# Shaping an antibody against cystatin-B

A histidine sat in a loop of the target, between a proline and an alanine, with side chains from both antibody chains gathered around it. The target was cystatin-B, a cysteine protease inhibitor, from a ray-finned fish (Neopterygii), and the binder was an antibody Fv.

Target sequence: MSLCGGTSDVKEANEKVQQICDNVKEHAEQKANKKFDVFQARSYKTQVVAGTNYFIKVHVGGDEHVHLRVHEQLPHAGGKLELSNIQTSKSHQDPVEYF

Starting design: VH: QVQLVQSGAEVKKPGSSVKVSCKASGGTISNSVISWVRQAPGQGLEWMGWIRLIIDLTNYAQKFQGRVIITADESSNTAYMELNSLKSEDTAVYYCAKYQLNLKLITDDDDDEVFEIWGQGTMVTVSS VL: DIVLTQTPLSLPVSLGDQASISCRSSQSVVDSYGNTLLHWYLQKPGQSPKLLIYKVSNRFSGVPDRFSGSGSGTDFTLKISRVEAEDLGVYFCSQDLEGARWTFGAGTKLELK

That histidine was His76, and the site extended from its loop across neighbouring strands to a helix bearing Lys16. Binder residues are labelled VH or VL, unlabelled residues belong to the target, and numbering runs sequentially along each chain. All structures, and all judgements of whether binding rose, fell or held, were computed rather than measured. Each candidate was compared with the parent sequence, the best design up to that point.

## VH E116H

In the VH E116H variant, binding was predicted to be weaker than in the parent sequence. VH Glu116, in CDR-H3, had hydrogen-bonded to His76, and a carboxylate may suit that ring better than a second imidazole does. The candidate could not be placed reliably on the target, so its contacts were unknown, and it was dropped.

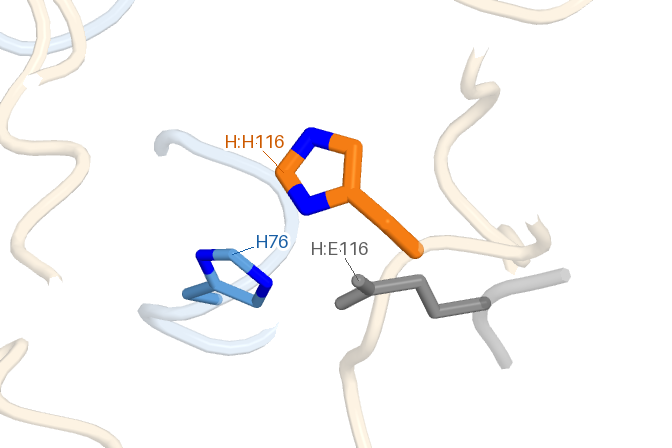
VH E116H laid onto the parent's pose beside His76, with the old side chain gray, the new one orange and the target's residues blue. Throughout, dashed lines are the polar contacts of just the one model drawn; only those that persist from model to model count as bonds in the text.

## VH I54L and VL L37Y

Two mutations were made, VH I54L and VL L37Y, and the predicted outcome was an improvement. In CDR-H2, VH Leu54 kept isoleucine's contact with Lys16 and added a backbone hydrogen bond to Asn14. In CDR-L1, VL Leu37 had rested against Ala77, whereas tyrosine also reached Leu74 and His76. Broader cover of the loop was a plausible benefit, though the effects could not be separated. Both mutations entered the parent sequence.

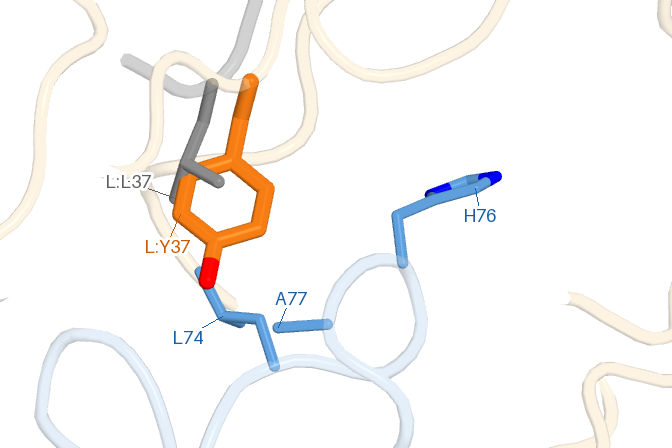
VL L37Y with the target's Leu74, His76 and Ala77.

## VH L103K and VL N35V

The VH L103K and VL N35V variant showed greatly reduced predicted binding. VH Leu103, in CDR-H3, had lain against Lys16, Glu72 and Leu81. Lysine lost that packing and kept only the backbone hydrogen bond to Asn23. VL position 35 merely grazed Gln73 and Ala77 with either residue. Replacing a packed leucine with a charge therefore seemed the likelier cause, and neither mutation was kept.

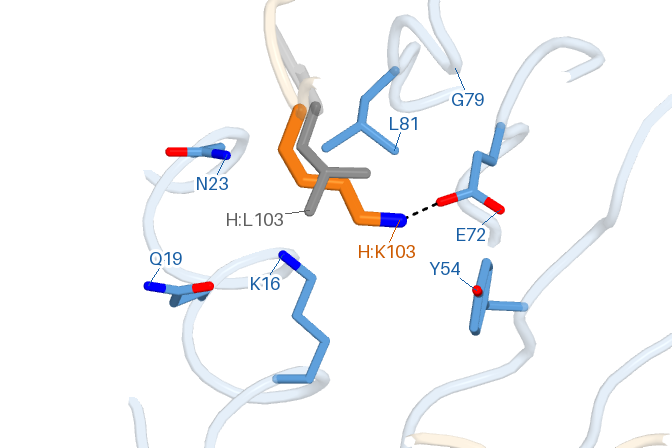
VH L103K among target residues including Lys16, Asn23, Glu72 and Leu81.

## VH R52D/T107D

With VH R52D/T107D, the modelled bond with the target was stronger than in the parent sequence. VH Arg52, in CDR-H2, had formed a salt bridge with Glu72 but sat close to the positive Lys16. Aspartate gave up the bridge and put a like charge near Glu72 instead. VH Thr107, in CDR-H3, had brushed His27, and its replacement found no stable partner.

Nearby, VH Leu54 moved from Lys16 onto Ile20 and Tyr54, and the VH Leu53 backbone bonded to Lys16. This repacking, or relief of the repulsion with Lys16, may have outweighed the lost bridge. The pair was carried forward.

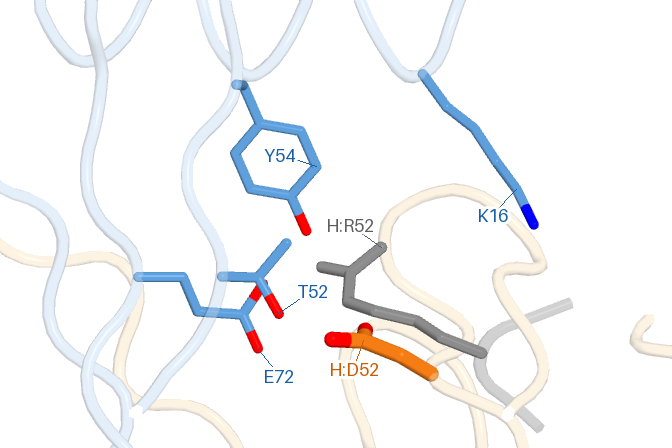
VH R52D with the target's Lys16, Thr52, Tyr54 and Glu72.

## VL L97P

The mutation VL L97P brought essentially no change in predicted binding. In CDR-L3, leucine and proline alike only skimmed Val49, Ala50 and Leu74. A new backbone hydrogen bond between VL Ala100 and Val49 gave no evident advantage, and the parent sequence stayed as it was.

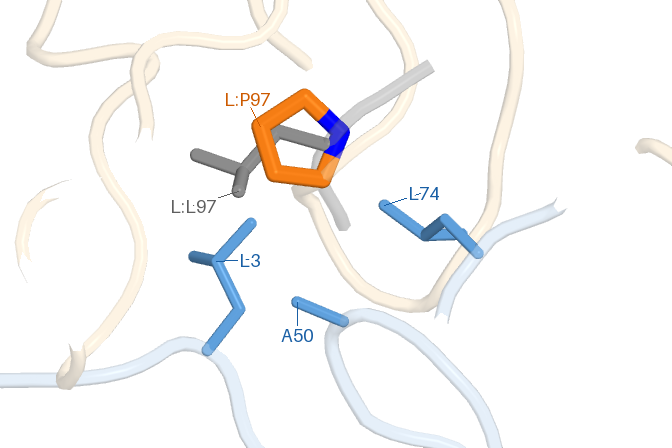
VL L97P near the target's Leu3, Ala50 and Leu74.

## VL D31L

The VL D31L variant showed reduced binding in the prediction. VL Asp31, in CDR-L1, had scarcely reached Ala50, while leucine packed against it. Other contacts appeared too, including a salt bridge from VH Asp112 to Lys80, although VH Ile55 left Tyr44. These changes did not clearly explain the decline, and aspartate was retained.

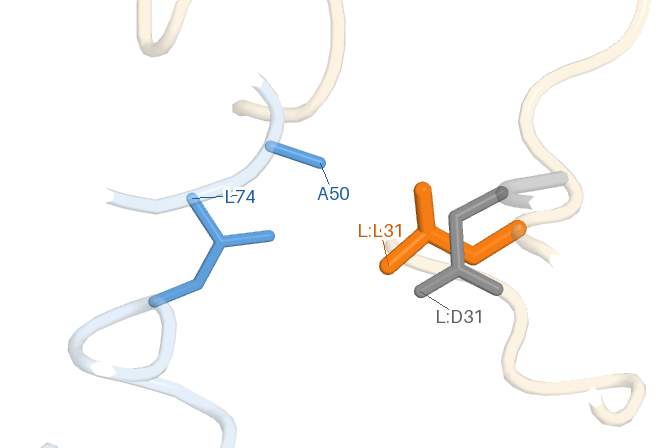
VL D31L beside the target's Ala50 and Leu74.

## VH L57A

In the VH L57A variant, computed binding was far weaker than in the parent sequence. VH Leu57, in CDR-H2, had lightly touched Thr46, Val48 and Thr52 on the target's strands, and alanine made no steady contact. VH Asp56 also lost its salt bridge to Lys16, and VH Leu54 left Tyr54. The leucine may have helped to position its whole loop, and it was kept.

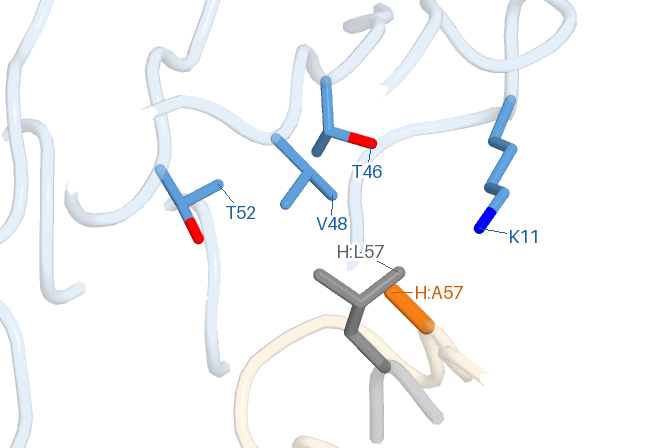
VH L57A facing the target's Thr46, Val48 and Thr52.

## VL K55L

VL K55L was introduced, and the predicted result was a decline. VL Lys55, in CDR-L2, had sat at the edge of His76 and Ala77. Leucine packed against His76, but across the interface VH Leu54 lost Tyr54. The charge or flexibility of lysine may have been worth more than the added packing, and the mutation was set aside.

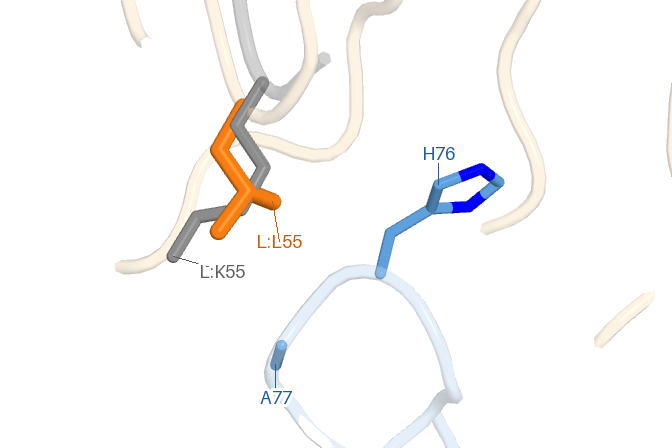
VL K55L next to the target's His76 and Ala77.

## VL K55Y

The VL K55Y variant showed sharply reduced predicted binding. No trustworthy pose emerged, so tyrosine's contacts could not be compared with lysine's light touch on His76 and Ala77. Together with the leucine result, this suggested that the position preferred a flexible, charged side chain to a bulky neutral one. Lysine remained.

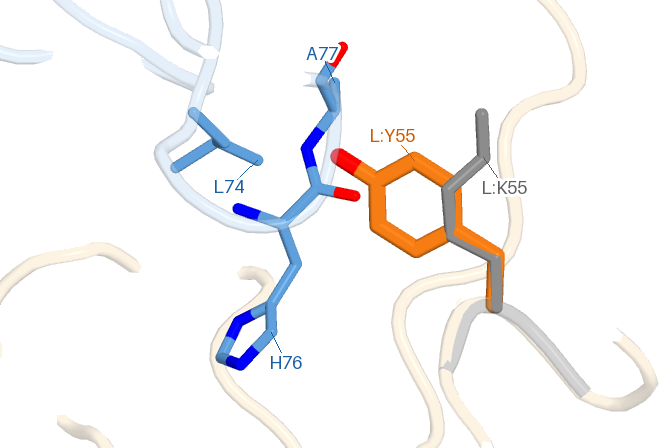
VL K55Y laid onto the parent's pose near Leu74, His76 and Ala77.

## VH V33F

For VH V33F, binding was expected to be stronger than in the parent sequence. Valine and phenylalanine at this CDR-H1 position both packed against Pro75, but an aromatic face can cover more of a proline ring, which may explain the gain. VH Asn31 also gained a hydrogen bond to Gln19, and VH Leu103 shifted from Leu81 to Gln19. This candidate became the parent sequence.

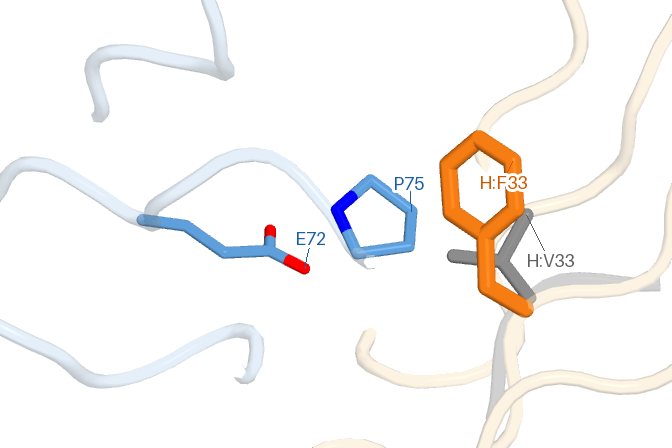
VH V33F with the target's Glu72 and Pro75.

## VH F33Y and VL H39F

VH F33Y and VL H39F were made together, and a large decline in binding was predicted. VH Tyr33 stayed on Pro75 and added hydrogen bonds to Lys16 and Glu72. In CDR-L1, VL Phe39 packed against His76 and Ala77 but could not make histidine's hydrogen bond to His76. Elsewhere, VH Trp50 left Val48. Losing a polar partner for His76 may have been costly, or the new hydroxyl may have displaced CDR-H2. Neither mutation was retained.

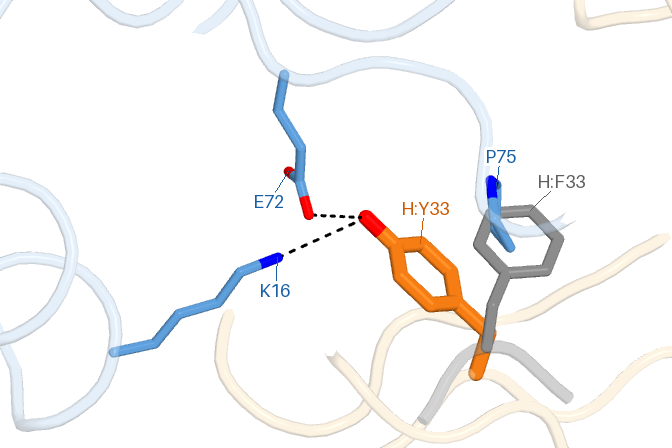
VH F33Y with the target's Lys16, Glu72 and Pro75.

## VH L53W and VL D96T

The VH L53W and VL D96T variant showed much poorer modelled binding. VH Trp53, in CDR-H2, lost leucine's backbone hydrogen bond to Lys16 and made no lasting contact, while VH Asp56 lost its salt bridge to the same lysine. In CDR-L3, VL Thr96 rested against His76 without aspartate's hydrogen bond. Either disturbance could have been responsible, and the pair was discarded.

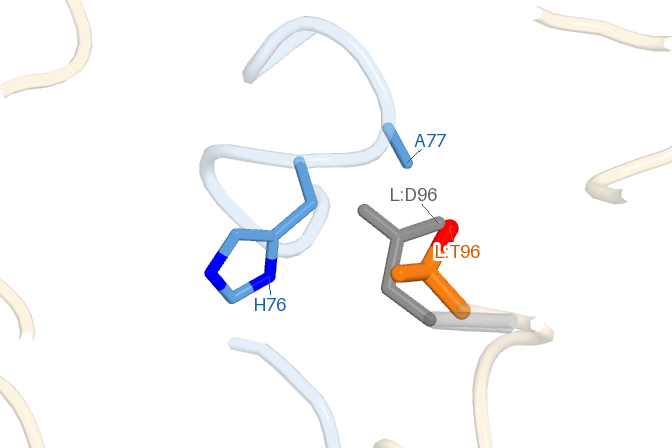
VL D96T beside His76 and Ala77, with the parent binder laid onto the new pose.

## VH L54I and VL D31I

With VH L54I and VL D31I, predicted binding was weaker than in the parent sequence. VH Leu54 had packed against Ile20 and Tyr54, but isoleucine, which branches closer to the backbone, reached only Ile20. VL Ile31 pressed on Ala50, as leucine had in the earlier decline at that position. Both mutations may have contributed, and neither was kept.

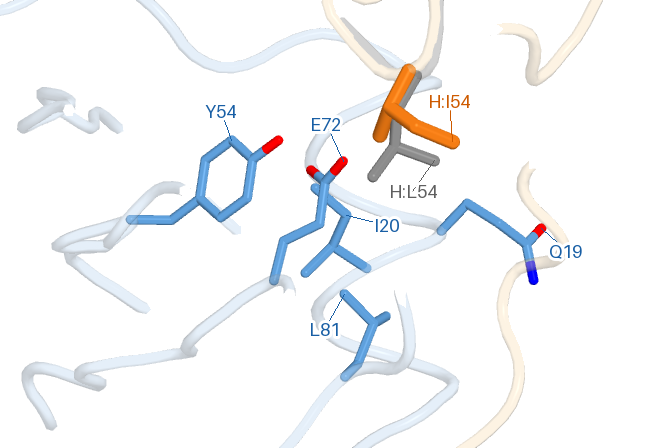
VH L54I among target residues including Ile20 and Tyr54.

## VH L54F and VL Y37L

The mutations VH L54F and VL Y37L led to a steep predicted decline. VH Phe54 kept Ile20 and gained packing and a backbone hydrogen bond with Lys16, but lost Tyr54. Restoring VL Leu37 preserved the Ala77 contact and gave up Leu74. The result was consistent with the earlier gain from VH Leu54 and VL Tyr37, but again isolated neither. The parent sequence was unchanged.

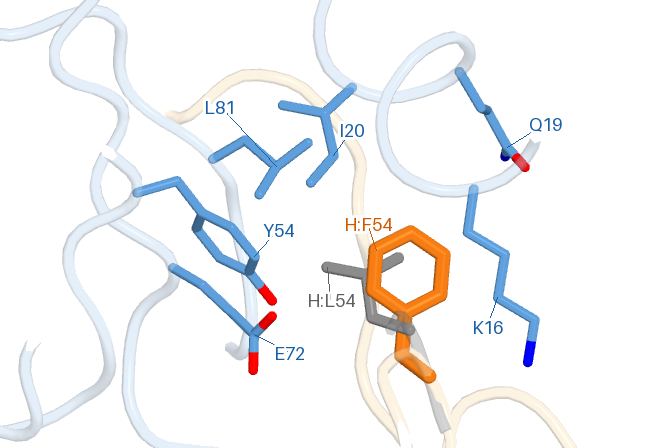
VH L54F among target residues including Lys16, Ile20 and Tyr54.

## VL Y54D

The VL Y54D variant showed improved predicted binding. The framework residue VL Tyr54 had packed against His76, whereas aspartate hardly reached it, and VL Tyr41 also lost its hydrogen bond to His76. However, VL Tyr33 gained packing against His71 and Glu82 and a hydrogen bond to Glu82. Removing the bulky ring may have let VL settle closer to that strand. The mutation was carried forward.

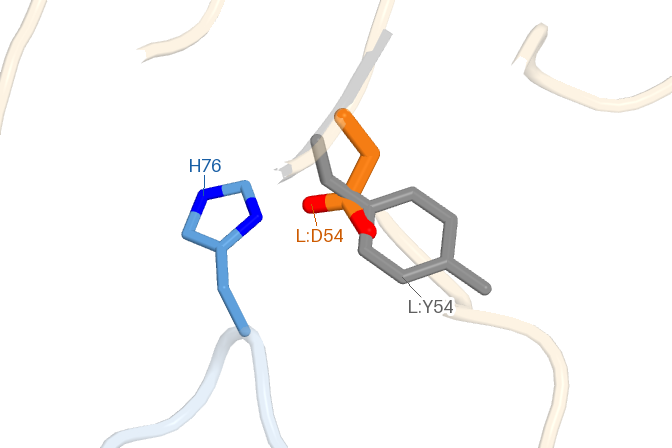
VL Y54D beside the target's His76.

## VH L57F

In the VH L57F variant, computed binding was far weaker than in the parent sequence. Phenylalanine packed against Thr46, Val48 and Thr52, which leucine had only brushed, but VL Gly99 lost its backbone hydrogen bond to Val49 and VH Asp56 stopped packing against Lys16. Since alanine had also fared badly, the position seemed to need a side chain of intermediate size. Leucine stayed.

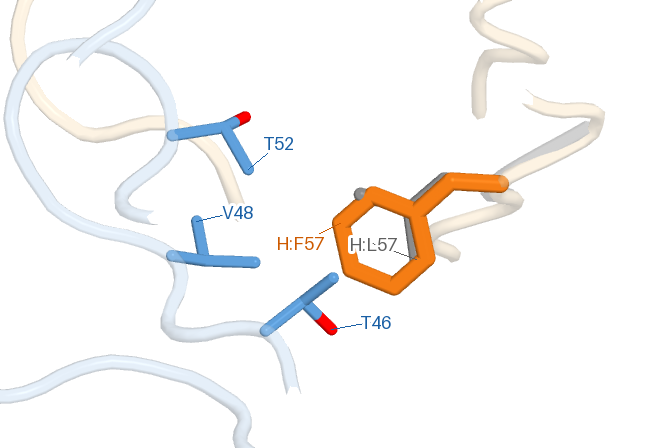
VH L57F against the target's Thr46, Val48 and Thr52.

## What the target wanted from a binder

The best design carried VH V33F/R52D/I54L/T107D and VL L37Y/Y54D. It had a confidently modelled interface and was predicted to bind far better than the starting design.

Final design: VH: QVQLVQSGAEVKKPGSSVKVSCKASGGTISNSFISWVRQAPGQGLEWMGWIDLLIDLTNYAQKFQGRVIITADESSNTAYMELNSLKSEDTAVYYCAKYQLNLKLIDDDDDDEVFEIWGQGTMVTVSS VL: DIVLTQTPLSLPVSLGDQASISCRSSQSVVDSYGNTYLHWYLQKPGQSPKLLIDKVSNRFSGVPDRFSGSGSGTDFTLKISRVEAEDLGVYFCSQDLEGARWTFGAGTKLELK

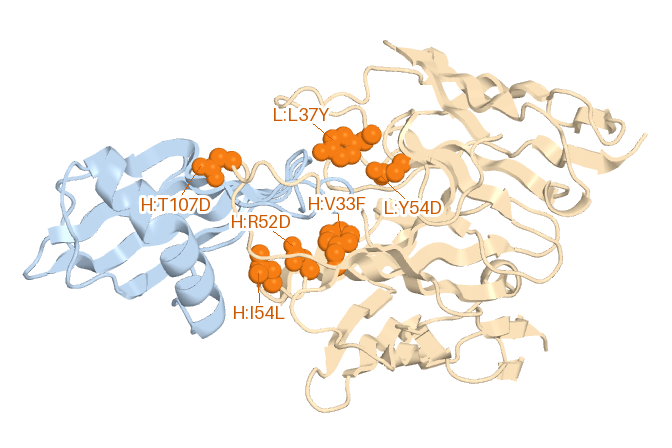
The whole final complex, with the target pale blue, the binder pale orange and the side chains that differ from the start as orange spheres.

Around the His76 loop, the predictions favored aromatic cover combined with polar neighbours. VH Phe33 and VH Tyr99 lay on Pro75, and VL Tyr37 spanned Leu74, His76 and Ala77. VL Lys55 bonded to the His76 backbone, and VL position 54 did better with aspartate than tyrosine. Candidates that replaced VH Glu116, VL His39 or VL Asp96 all declined, though only the first was changed alone.

At the helix, the favored arrangement was aliphatic packing with acidic partners for Lys16. VH Leu54 met Ile20, VH Leu103 met Gln19, and VH Asp56 and VH Glu74 formed salt bridges with Lys16. Along the strand bearing Leu81, every design kept the residues that formed the final contacts: VH Lys104 and VH Ile106 paired backbones with Leu81, and VL Tyr33 bonded to Glu82.

The predictions argued against a much smaller or larger side chain at VH 57, hydrophobic replacements at VL 31 and VL 55 and, less certainly, positive charges at VH 52 and VH 103. Added contact at a mutated residue was no guarantee of a gain, and was best judged alongside what the rest of the interface lost.